User: The target is a putative anti-anti-sigma factor from Legionella.

Target sequence: MNKVDFKPDVDLTFKSVVEVRAKLYQTLMDDKTNLFTLDLSSVKHCDSAGLALLIEARKLCKKSNKAFEVIGMPAETQALAEFCGVKSILQAV

Starting nanobody, numbered sequentially along the chain: DVQLQASGGGSVQAGGSLRLSCVASQNVSSFDLLGWYRQVPGSQRERVALIHNGKIYYAGSVEGRFTISRDNAKNSIYLQMNNLKPEDSAVYYCRADSDFIYWGQGTQVTVSS

The predicted pose of the binder on its target:
């Protein structure tokens, strides 16, 4: 069974990212392991603000000496990442 | 850009050993994360072993049986797999991180009982 550190159950959009970011930061700061796994399988919609949050999460993990892993990225979100030129930064498992 | 070429998969009987290799197109010491993942059809890709900032991590199901290593001279990372079990059957993918995340194309491991 894969370990999941954070699994947002809301959209990742301009309307939601402030709340999701707060929860993500809390989870990441409380996590004591050197690996952080983000499960996006319950995220139905993601816009450019959502992608920016994911990139920020990866950056924070690198600064905190944690390996970053994304699982369950929906096809629409993968396509948006490619369109925005950030697929190589986020490449989900 | 960076390319990763995975090889070394094959068929083996339970209890056997295989060594996977992943050759990078640039010096493997330049990555802050090197790793092996595996995937069976219908499941998500799962972490097997990582080298991250000088520390090595294994999935509990493979600890004591698998060993990840690197050879900077050959720009390669390896996964030595001993005492293989049928549940180890999967496609194995190597991963390397720098500013970007890179994946190899995968190599099939099949363990028969």
């Amino acid at each position: 069974m894969n370990k999941v550190d954070f699994k947002p159950d809301v959209d990742l959009t301009f309307k939601s990212v402030v709340e999701v970011r707060a929860k993500l930061y809390q989870t990441l700061m409380d996590d004591k392991t050197n690996l952080f796994t983000l499960d996006l399988s319950s995220v139905k919609h993601c816009d450019s603000a959502g992608l920016a949050l994911l990139i920020e999460a990866r950056k924070l993990c690198k600064k905190s000496n944690k390996a970053f892993e994304v699982i369950g990225m929906p096809a629409e979100t993968q396509a948006l990442a490619e369109f925005c030129g950030v697929k190589s930064i986020l490449q989900a498992v | 850009d960076v390319q990763l070429q995975a090889s070394g998969g094959g068929s083996v009987q339970a209890g056997g050993s295989l060594r996977l290799s992943c050759v990078a197109s640039q010096n493997v010491s330049s990555f802050d994360l090197l790793g092996w993942y595996r995937q069976v059809p219908g499941s998500q890709r799962e972490r097997v072993a990582l080298i991250h900032n000088g520390k090595i991590y294994y999935a509990g199901s493979v600890e004591g049986r698998f060993t990840i290593s690197r050879d900077n001279a050959k720009n390669s990372i390896y996964l030595q797999m001993n005492n293989l079990k049928p549940e180890d059957s999967a496609v194995y993918y190597c991963r390397a991180d720098s500013d970007f995340i890179y994946w190899g194309q995968g190599t099939q491991v099949t363990v028969s009982s």

Reply: Every structure and effect on binding described here comes from computation, not experiment.

User: Would you expect N53E with Y57D to help this binder engage the target?

Reply: No, the pair is predicted to hinder engagement. In the starting design, our reference, binder Asn53 and Tyr57 in CDR2 hydrogen-bond to target Asn65 and Asn34, respectively. The mutant cannot be placed reliably on the target. Two new negative charges may suit this polar patch poorly, but neither substitution can be blamed alone.

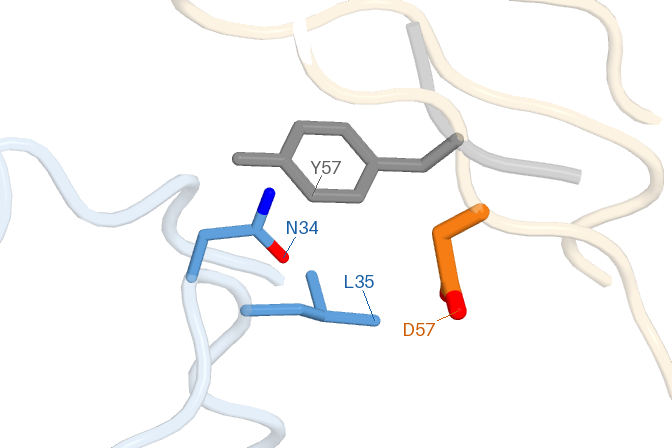
Y57D beside target Asn34 and Leu35, with the old side chain gray, the new one orange and target residues blue. Only one of the repeated predictions is pictured each time, with dashes for its possible hydrogen bonds; the text counts only contacts that most of the models share.

User: Does R95K with S98K strengthen or weaken the complex?

Reply: It is predicted to strengthen it, and this mutant becomes the reference. Both positions are in CDR3. Binder Arg95 hydrogen-bonds to the backbone of target Phe68, whereas Lys95 finds no lasting partner. Binder Lys98 keeps the backbone hydrogen bonds that serine makes to target Arg58 and Lys62.

Nearby, binder Asp97 gains salt bridges to those same two residues, while binder Ile101 stops resting against target Arg58 and Gln91. The new charge pairing may explain the gain, though the two substitutions' contributions cannot be separated.

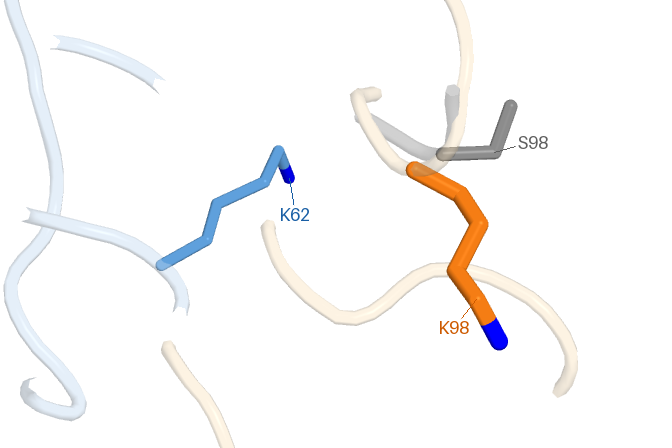
S98K beside target Lys62.

User: Does L33Y make the binder less effective?

Reply: Yes, it is predicted to be far less effective, so the reference stays. Binder Leu33 in CDR1 lies against target Ala67 in the starting design, and with tyrosine there, no dependable bound arrangement emerges. The larger ring may be hard to accommodate in this particular sequence.

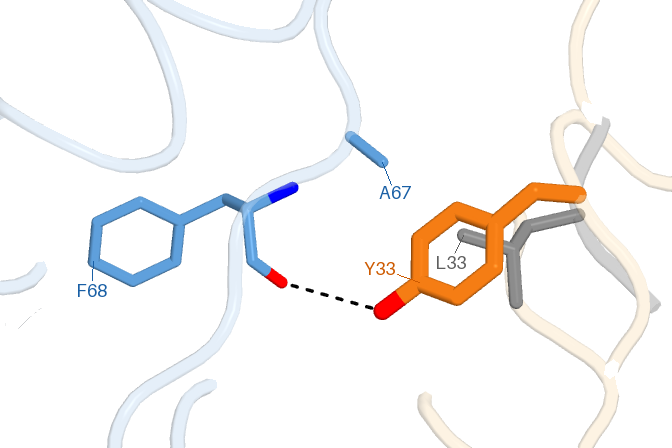
L33Y beside target Ala67 and Phe68.

User: Is the K95L mutant worth synthesizing if my goal is tighter binding?

Reply: No, it is expected to bind far worse. Binder Lys95 has no stable target contact in the reference, and leucine only grazes target Gln91. Target Val93 also trades its contact with binder Tyr37 for one with binder Gln44. These small shifts do not explain so large a loss, although removing the positive charge may matter. Lys95 stays.

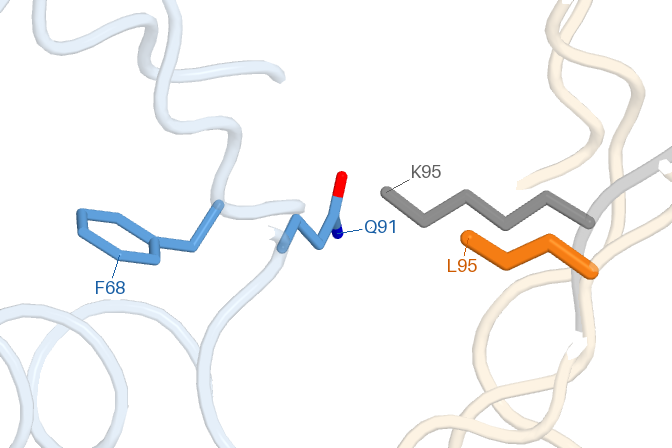
K95L beside target Phe68 and Gln91.

User: Does the L50Y mutant bind more tightly or more loosely than the reference?

Reply: More tightly, by prediction, and it becomes the new reference. Binder Leu50 in CDR2 hardly reaches target Leu35. Tyrosine packs against that leucine and hydrogen-bonds to target Asn34, so a ring tipped with a hydroxyl seems well matched to these nonpolar and polar neighbors. Elsewhere, binder Ile101 gains a backbone hydrogen bond to target Gln91, and binder Gln44 loses its bond to the backbone of target Gly72.

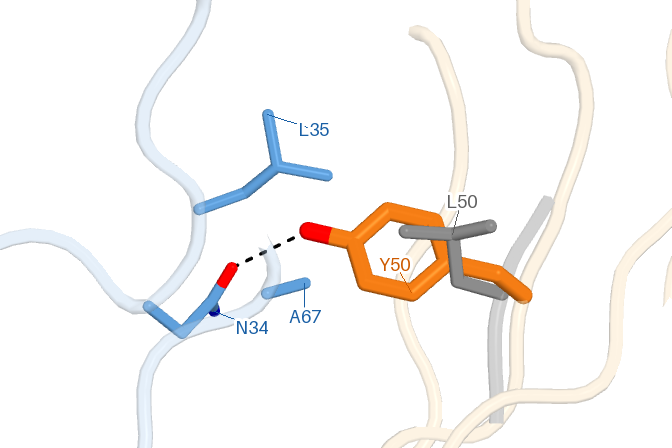
L50Y beside target Asn34, Leu35 and Ala67.

User: Would you expect I101K to help engagement?

Reply: No, it is expected to hinder engagement severely. Binder Ile101 in CDR3 packs against target Ile89 and Gln91, and its backbone hydrogen-bonds to target Gln91 and the backbone of target Ser88. The lysine mutant has no well-defined position on the target. A charge is plausibly costly where a branched, nonpolar side chain sits so closely, and the reference keeps isoleucine.

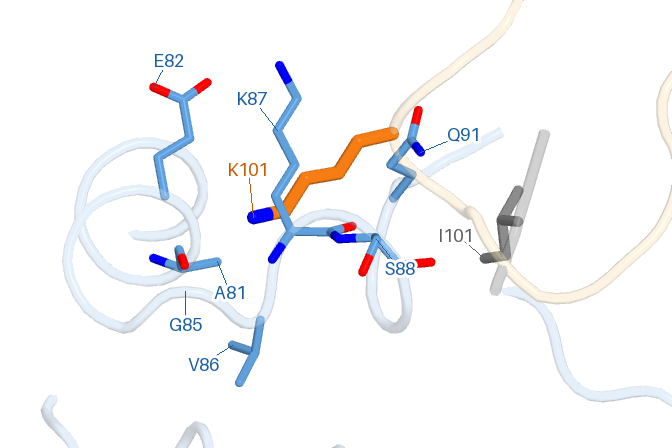
I101K laid onto the reference's pose, with target Ala81, Glu82, Gly85, Val86, Lys87, Ser88 and Gln91.

User: On the present reference, does L33Y strengthen or weaken the complex?

Reply: Here it strengthens the modelled complex and is carried forward. Binder Leu33 now only brushes target Ala67, while Tyr33 packs against it. The hydrogen bond from binder Asn53 to target Asn65 is lost.

The only sequence difference from the earlier L33Y mutant is binder Tyr50. It may seat the binder so that a larger ring at position 33 fills a gap. A substitution that fails in one background can succeed in another.

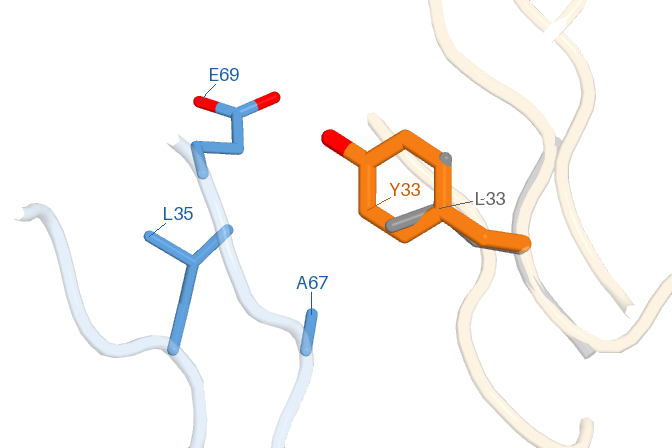
L33Y beside target Leu35, Ala67 and Glu69.

User: Does K55F render the binder less effective?

Reply: No, it is predicted to be about equally effective, and it is not kept. Binder Lys55 in CDR2 has no consistent partner, whereas phenylalanine rests on target Asn34. Binder Arg45, Arg47 and Asn53 gain hydrogen bonds to target Asn2, Thr37 and Asn65, respectively, but binder Tyr50 and Tyr57 lose theirs to target Asn34. The gains and losses may cancel.

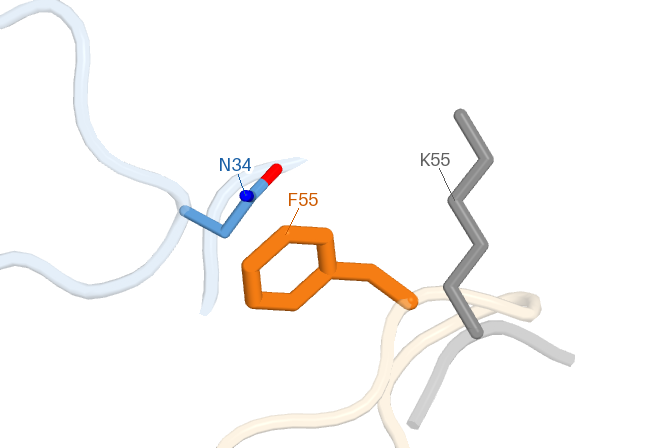
K55F beside target Asn34.

User: Is Y50N worth making for tighter binding?

Reply: No, its predicted binding is much worse. Binder Tyr50 engages both target Asn34 and Leu35, and with asparagine the binder's placement becomes uncertain. Asparagine can form hydrogen bonds, but it probably lacks the reach and nonpolar surface to cover the leucine. Tyr50 stays.

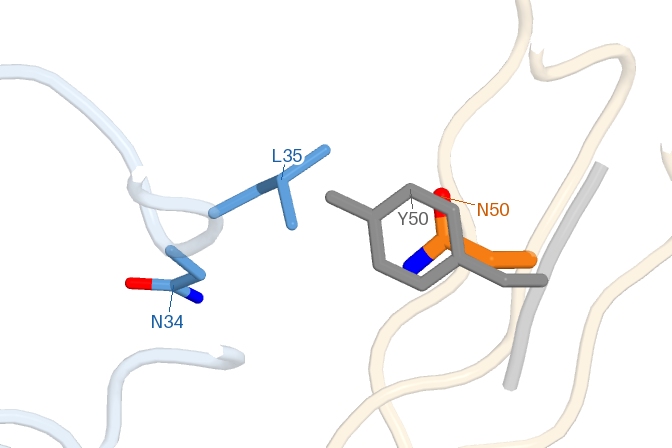
Y50N beside target Asn34 and Leu35.

User: With Y50N and F100N together, is binding tighter or looser than in the reference?

Reply: Looser in the prediction, so neither is adopted. Binder Asn50 holds neither of tyrosine's contacts. In CDR3, binder Phe100 lies across target Ser88 and Ile89, whereas Asn100 touches and hydrogen-bonds to the serine alone.

Binder Arg47 also loses its packing with target Asn2 and its salt bridge to target Glu69, and binder Asp99 loses its backbone bond to target Arg58. Binder Asn53 regains its bond to target Asn65. Removing both rings probably costs packing, but the contacts do not explain why the loss is milder than with Y50N alone.

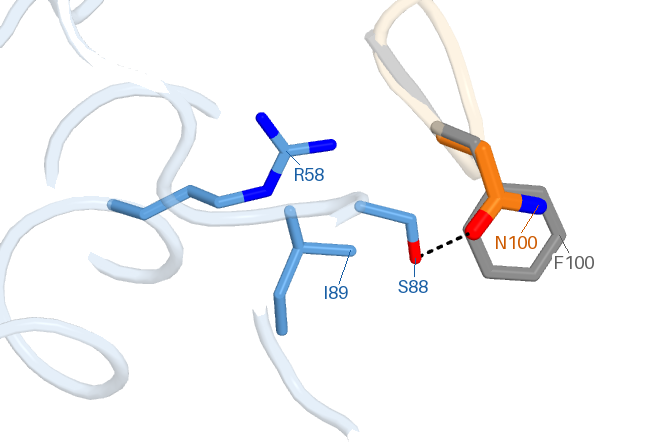
F100N beside target Arg58, Ser88 and Ile89.

User: Should I101Y help the binder engage the target?

Reply: No, it is predicted to hinder it greatly, so Ile101 remains. Binder Tyr101 keeps the backbone pairing with target Ser88 and the packing with target Ile89 and Gln91. It also reaches target Leu90 and hydrogen-bonds to the backbone of target Phe68. However, its backbone bond to target Gln91 disappears, and binder Tyr37 loses contact with target Val93. The bulky ring may strain the fit, though the contacts alone do not account for so large a drop.

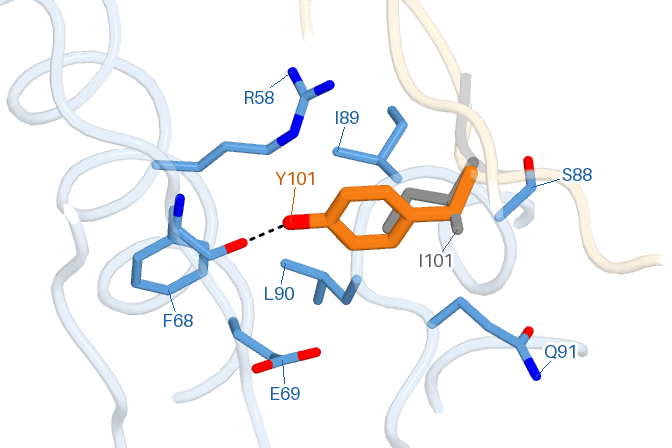
I101Y beside target Arg58, Phe68, Glu69, Ser88, Ile89, Leu90 and Gln91.

User: Does D97W strengthen or weaken the complex?

Reply: It sharply weakens the computed complex and is dropped. Binder Asp97 in CDR3 forms a salt bridge with target Arg58, and the tryptophan mutant settles into no clear binding mode. Losing the charge pair, adding a large ring, or both could be responsible.

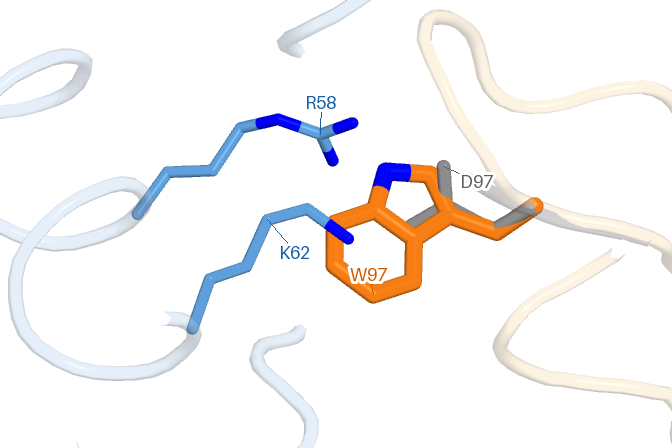
D97W laid onto the reference's pose, with target Arg58 and Lys62.

User: Do Y50F and Y57R together make the binder less effective?

Reply: Yes, less effective by prediction, so both tyrosines stay. Binder Phe50 still covers target Leu35 but has no hydroxyl to bond with target Asn34. Binder Tyr57 both packs against and hydrogen-bonds to that asparagine, while Arg57 only skims it. Binder Asn53 recovers its bond to target Asn65. A poorer hold on target Asn34 is a likely cause, but this mutant isolates neither substitution.

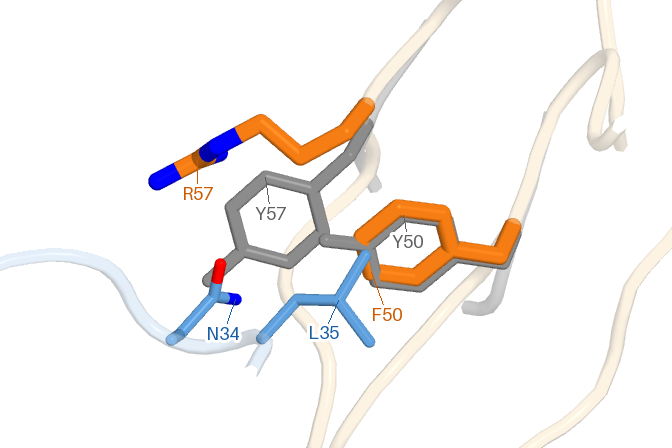
Y50F and Y57R beside target Asn34 and Leu35.

User: Would D32Y be worth synthesizing for tighter binding?

Reply: No, it is expected to bind worse than the reference. Binder Asp32 in CDR1 forms a salt bridge with target Lys62, and tyrosine merely lies against that lysine. Binder Lys98 also loses its backbone bond to target Arg58, while binder Asn53 bonds to target Asn65 again. Ring packing appears to be a poor exchange for a complementary charge at this basic patch.

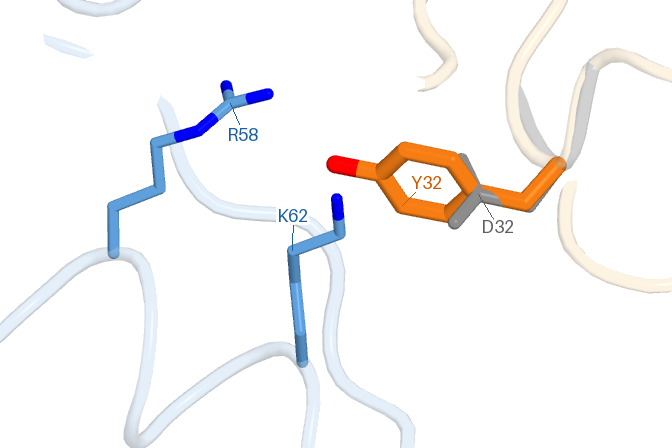
D32Y beside target Arg58 and Lys62.

User: Does the D99W mutant bind more tightly or more loosely than the reference?

Reply: More loosely, as modelled, so Asp99 stays. Either residue at this CDR3 position makes a backbone hydrogen bond to target Arg58, so the contacts leave the loss unexplained. A negative charge near the target's basic helix may help even without a direct salt bridge.

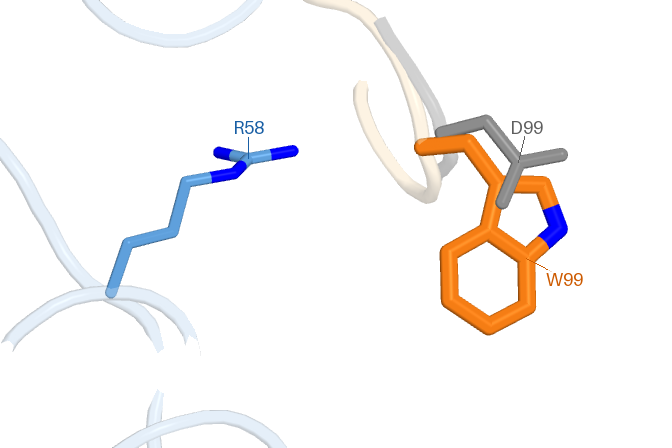
D99W beside target Arg58.

User: Would you expect F100Y to help engagement?

Reply: No, predicted engagement is essentially unaffected, and the reference stands. Binder Tyr100 rests on target Ser88 and Ile89 just as phenylalanine does, and binder Glu46 picks up a contact with target Met1. The shared ring seems to do the work, with the hydroxyl adding little.

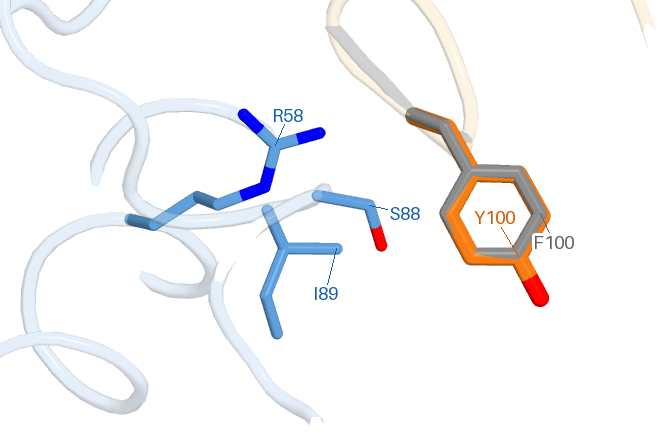
F100Y beside target Arg58, Ser88 and Ile89.

User: Does Y57H strengthen or weaken the complex?

Reply: Neither, according to the prediction, so Tyr57 is retained. Histidine gives up the binder tyrosine's hydrogen bond and packing with target Asn34, leaving only a glancing contact. Those interactions appear dispensable, at least while binder Tyr50 engages the same asparagine.

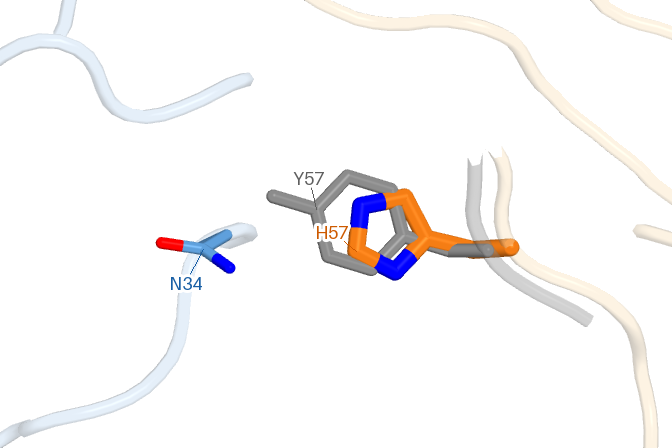
Y57H beside target Asn34.

User: Does H52Y with Y57R render the binder less effective?

Reply: No, it is computed to be about as effective, and the reference is unchanged. Binder His52 in CDR2 sits against target Asn65, Lys66 and Ala67. Tyrosine keeps those contacts, reaches target Asn34 and hydrogen-bonds to the backbone of target Lys66. Binder Arg57 again loses most of tyrosine's hold on target Asn34. The substitutions may offset each other, or both may be nearly neutral.

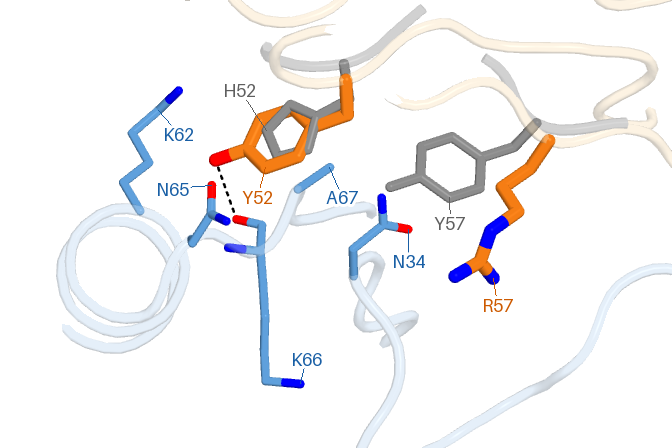
H52Y and Y57R beside target Asn34, Lys62, Asn65, Lys66 and Ala67.

User: Is H52A worth synthesizing if I want tighter binding?

Reply: No, it is predicted to bind far worse. Binder Ala52 loses histidine's packing with target Asn65, Lys66 and Ala67, and instead touches target Asn34 and bonds to it through the binder backbone. Binder Asn53 gains a hydrogen bond to the backbone of target Asn65, and binder Lys55 meets target Asn34. These apparently cannot replace a ring covering that stretch of the target, and His52 stays.

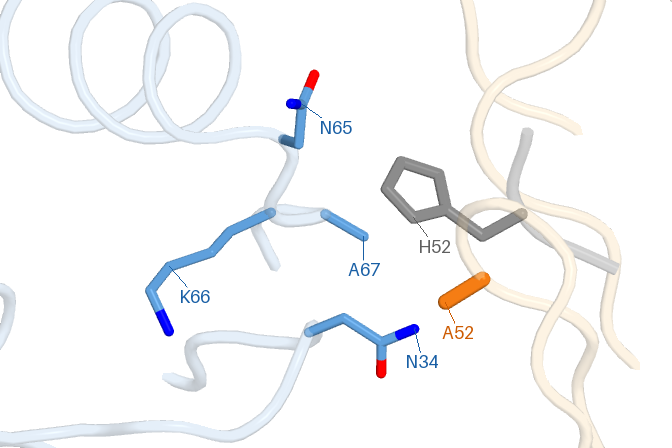
H52A beside target Asn34, Asn65, Lys66 and Ala67.

User: Which design is best overall?

Reply: The reference carrying L33Y, L50Y, R95K and S98K. It is predicted to bind far better than the starting nanobody, and its interface is modelled with confidence.

Final sequence: DVQLQASGGGSVQAGGSLRLSCVASQNVSSFDYLGWYRQVPGSQRERVAYIHNGKIYYAGSVEGRFTISRDNAKNSIYLQMNNLKPEDSAVYYCKADKDFIYWGQGTQVTVSS

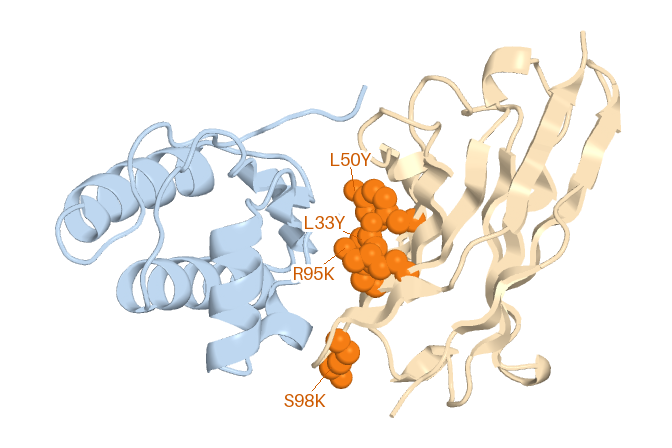
The whole final complex, with the target pale blue, the binder pale orange and the side chains that differ from the start as orange spheres.

User: What does this target want from a binder?

Reply: The predictions favor aromatic rings over target Asn34, Leu35 and the stretch from Asn65 to Ala67. That means tyrosine at binder position 50, a ring such as histidine at 52, and tyrosine at 33 once Tyr50 is present. They also favor acidic binder residues facing the basic helix: Asp32 for target Lys62, Asp97 for target Arg58, and Asp99 nearby.

Along target Ser88 to Gln91, they favor phenylalanine or tyrosine at binder position 100 and isoleucine at 101, with its backbone hydrogen bonds intact. Binder Lys95 and Lys98 are favored as a pair, and in the final complex Lys95 forms a salt bridge with target Glu69. The binder's framework also takes part, with Tyr37 and Arg47 meeting target Glu69, and Arg45 and Trp103 against target Val93, though no substitution tests them.

Binder positions 55 and 57 tolerate some change without a predicted gain. The predictions argue against shrinking the rings at binder positions 50 and 52, replacing those aspartates with aromatics, putting leucine at 95, making 53 and 57 acidic together, or placing lysine or tyrosine at 101.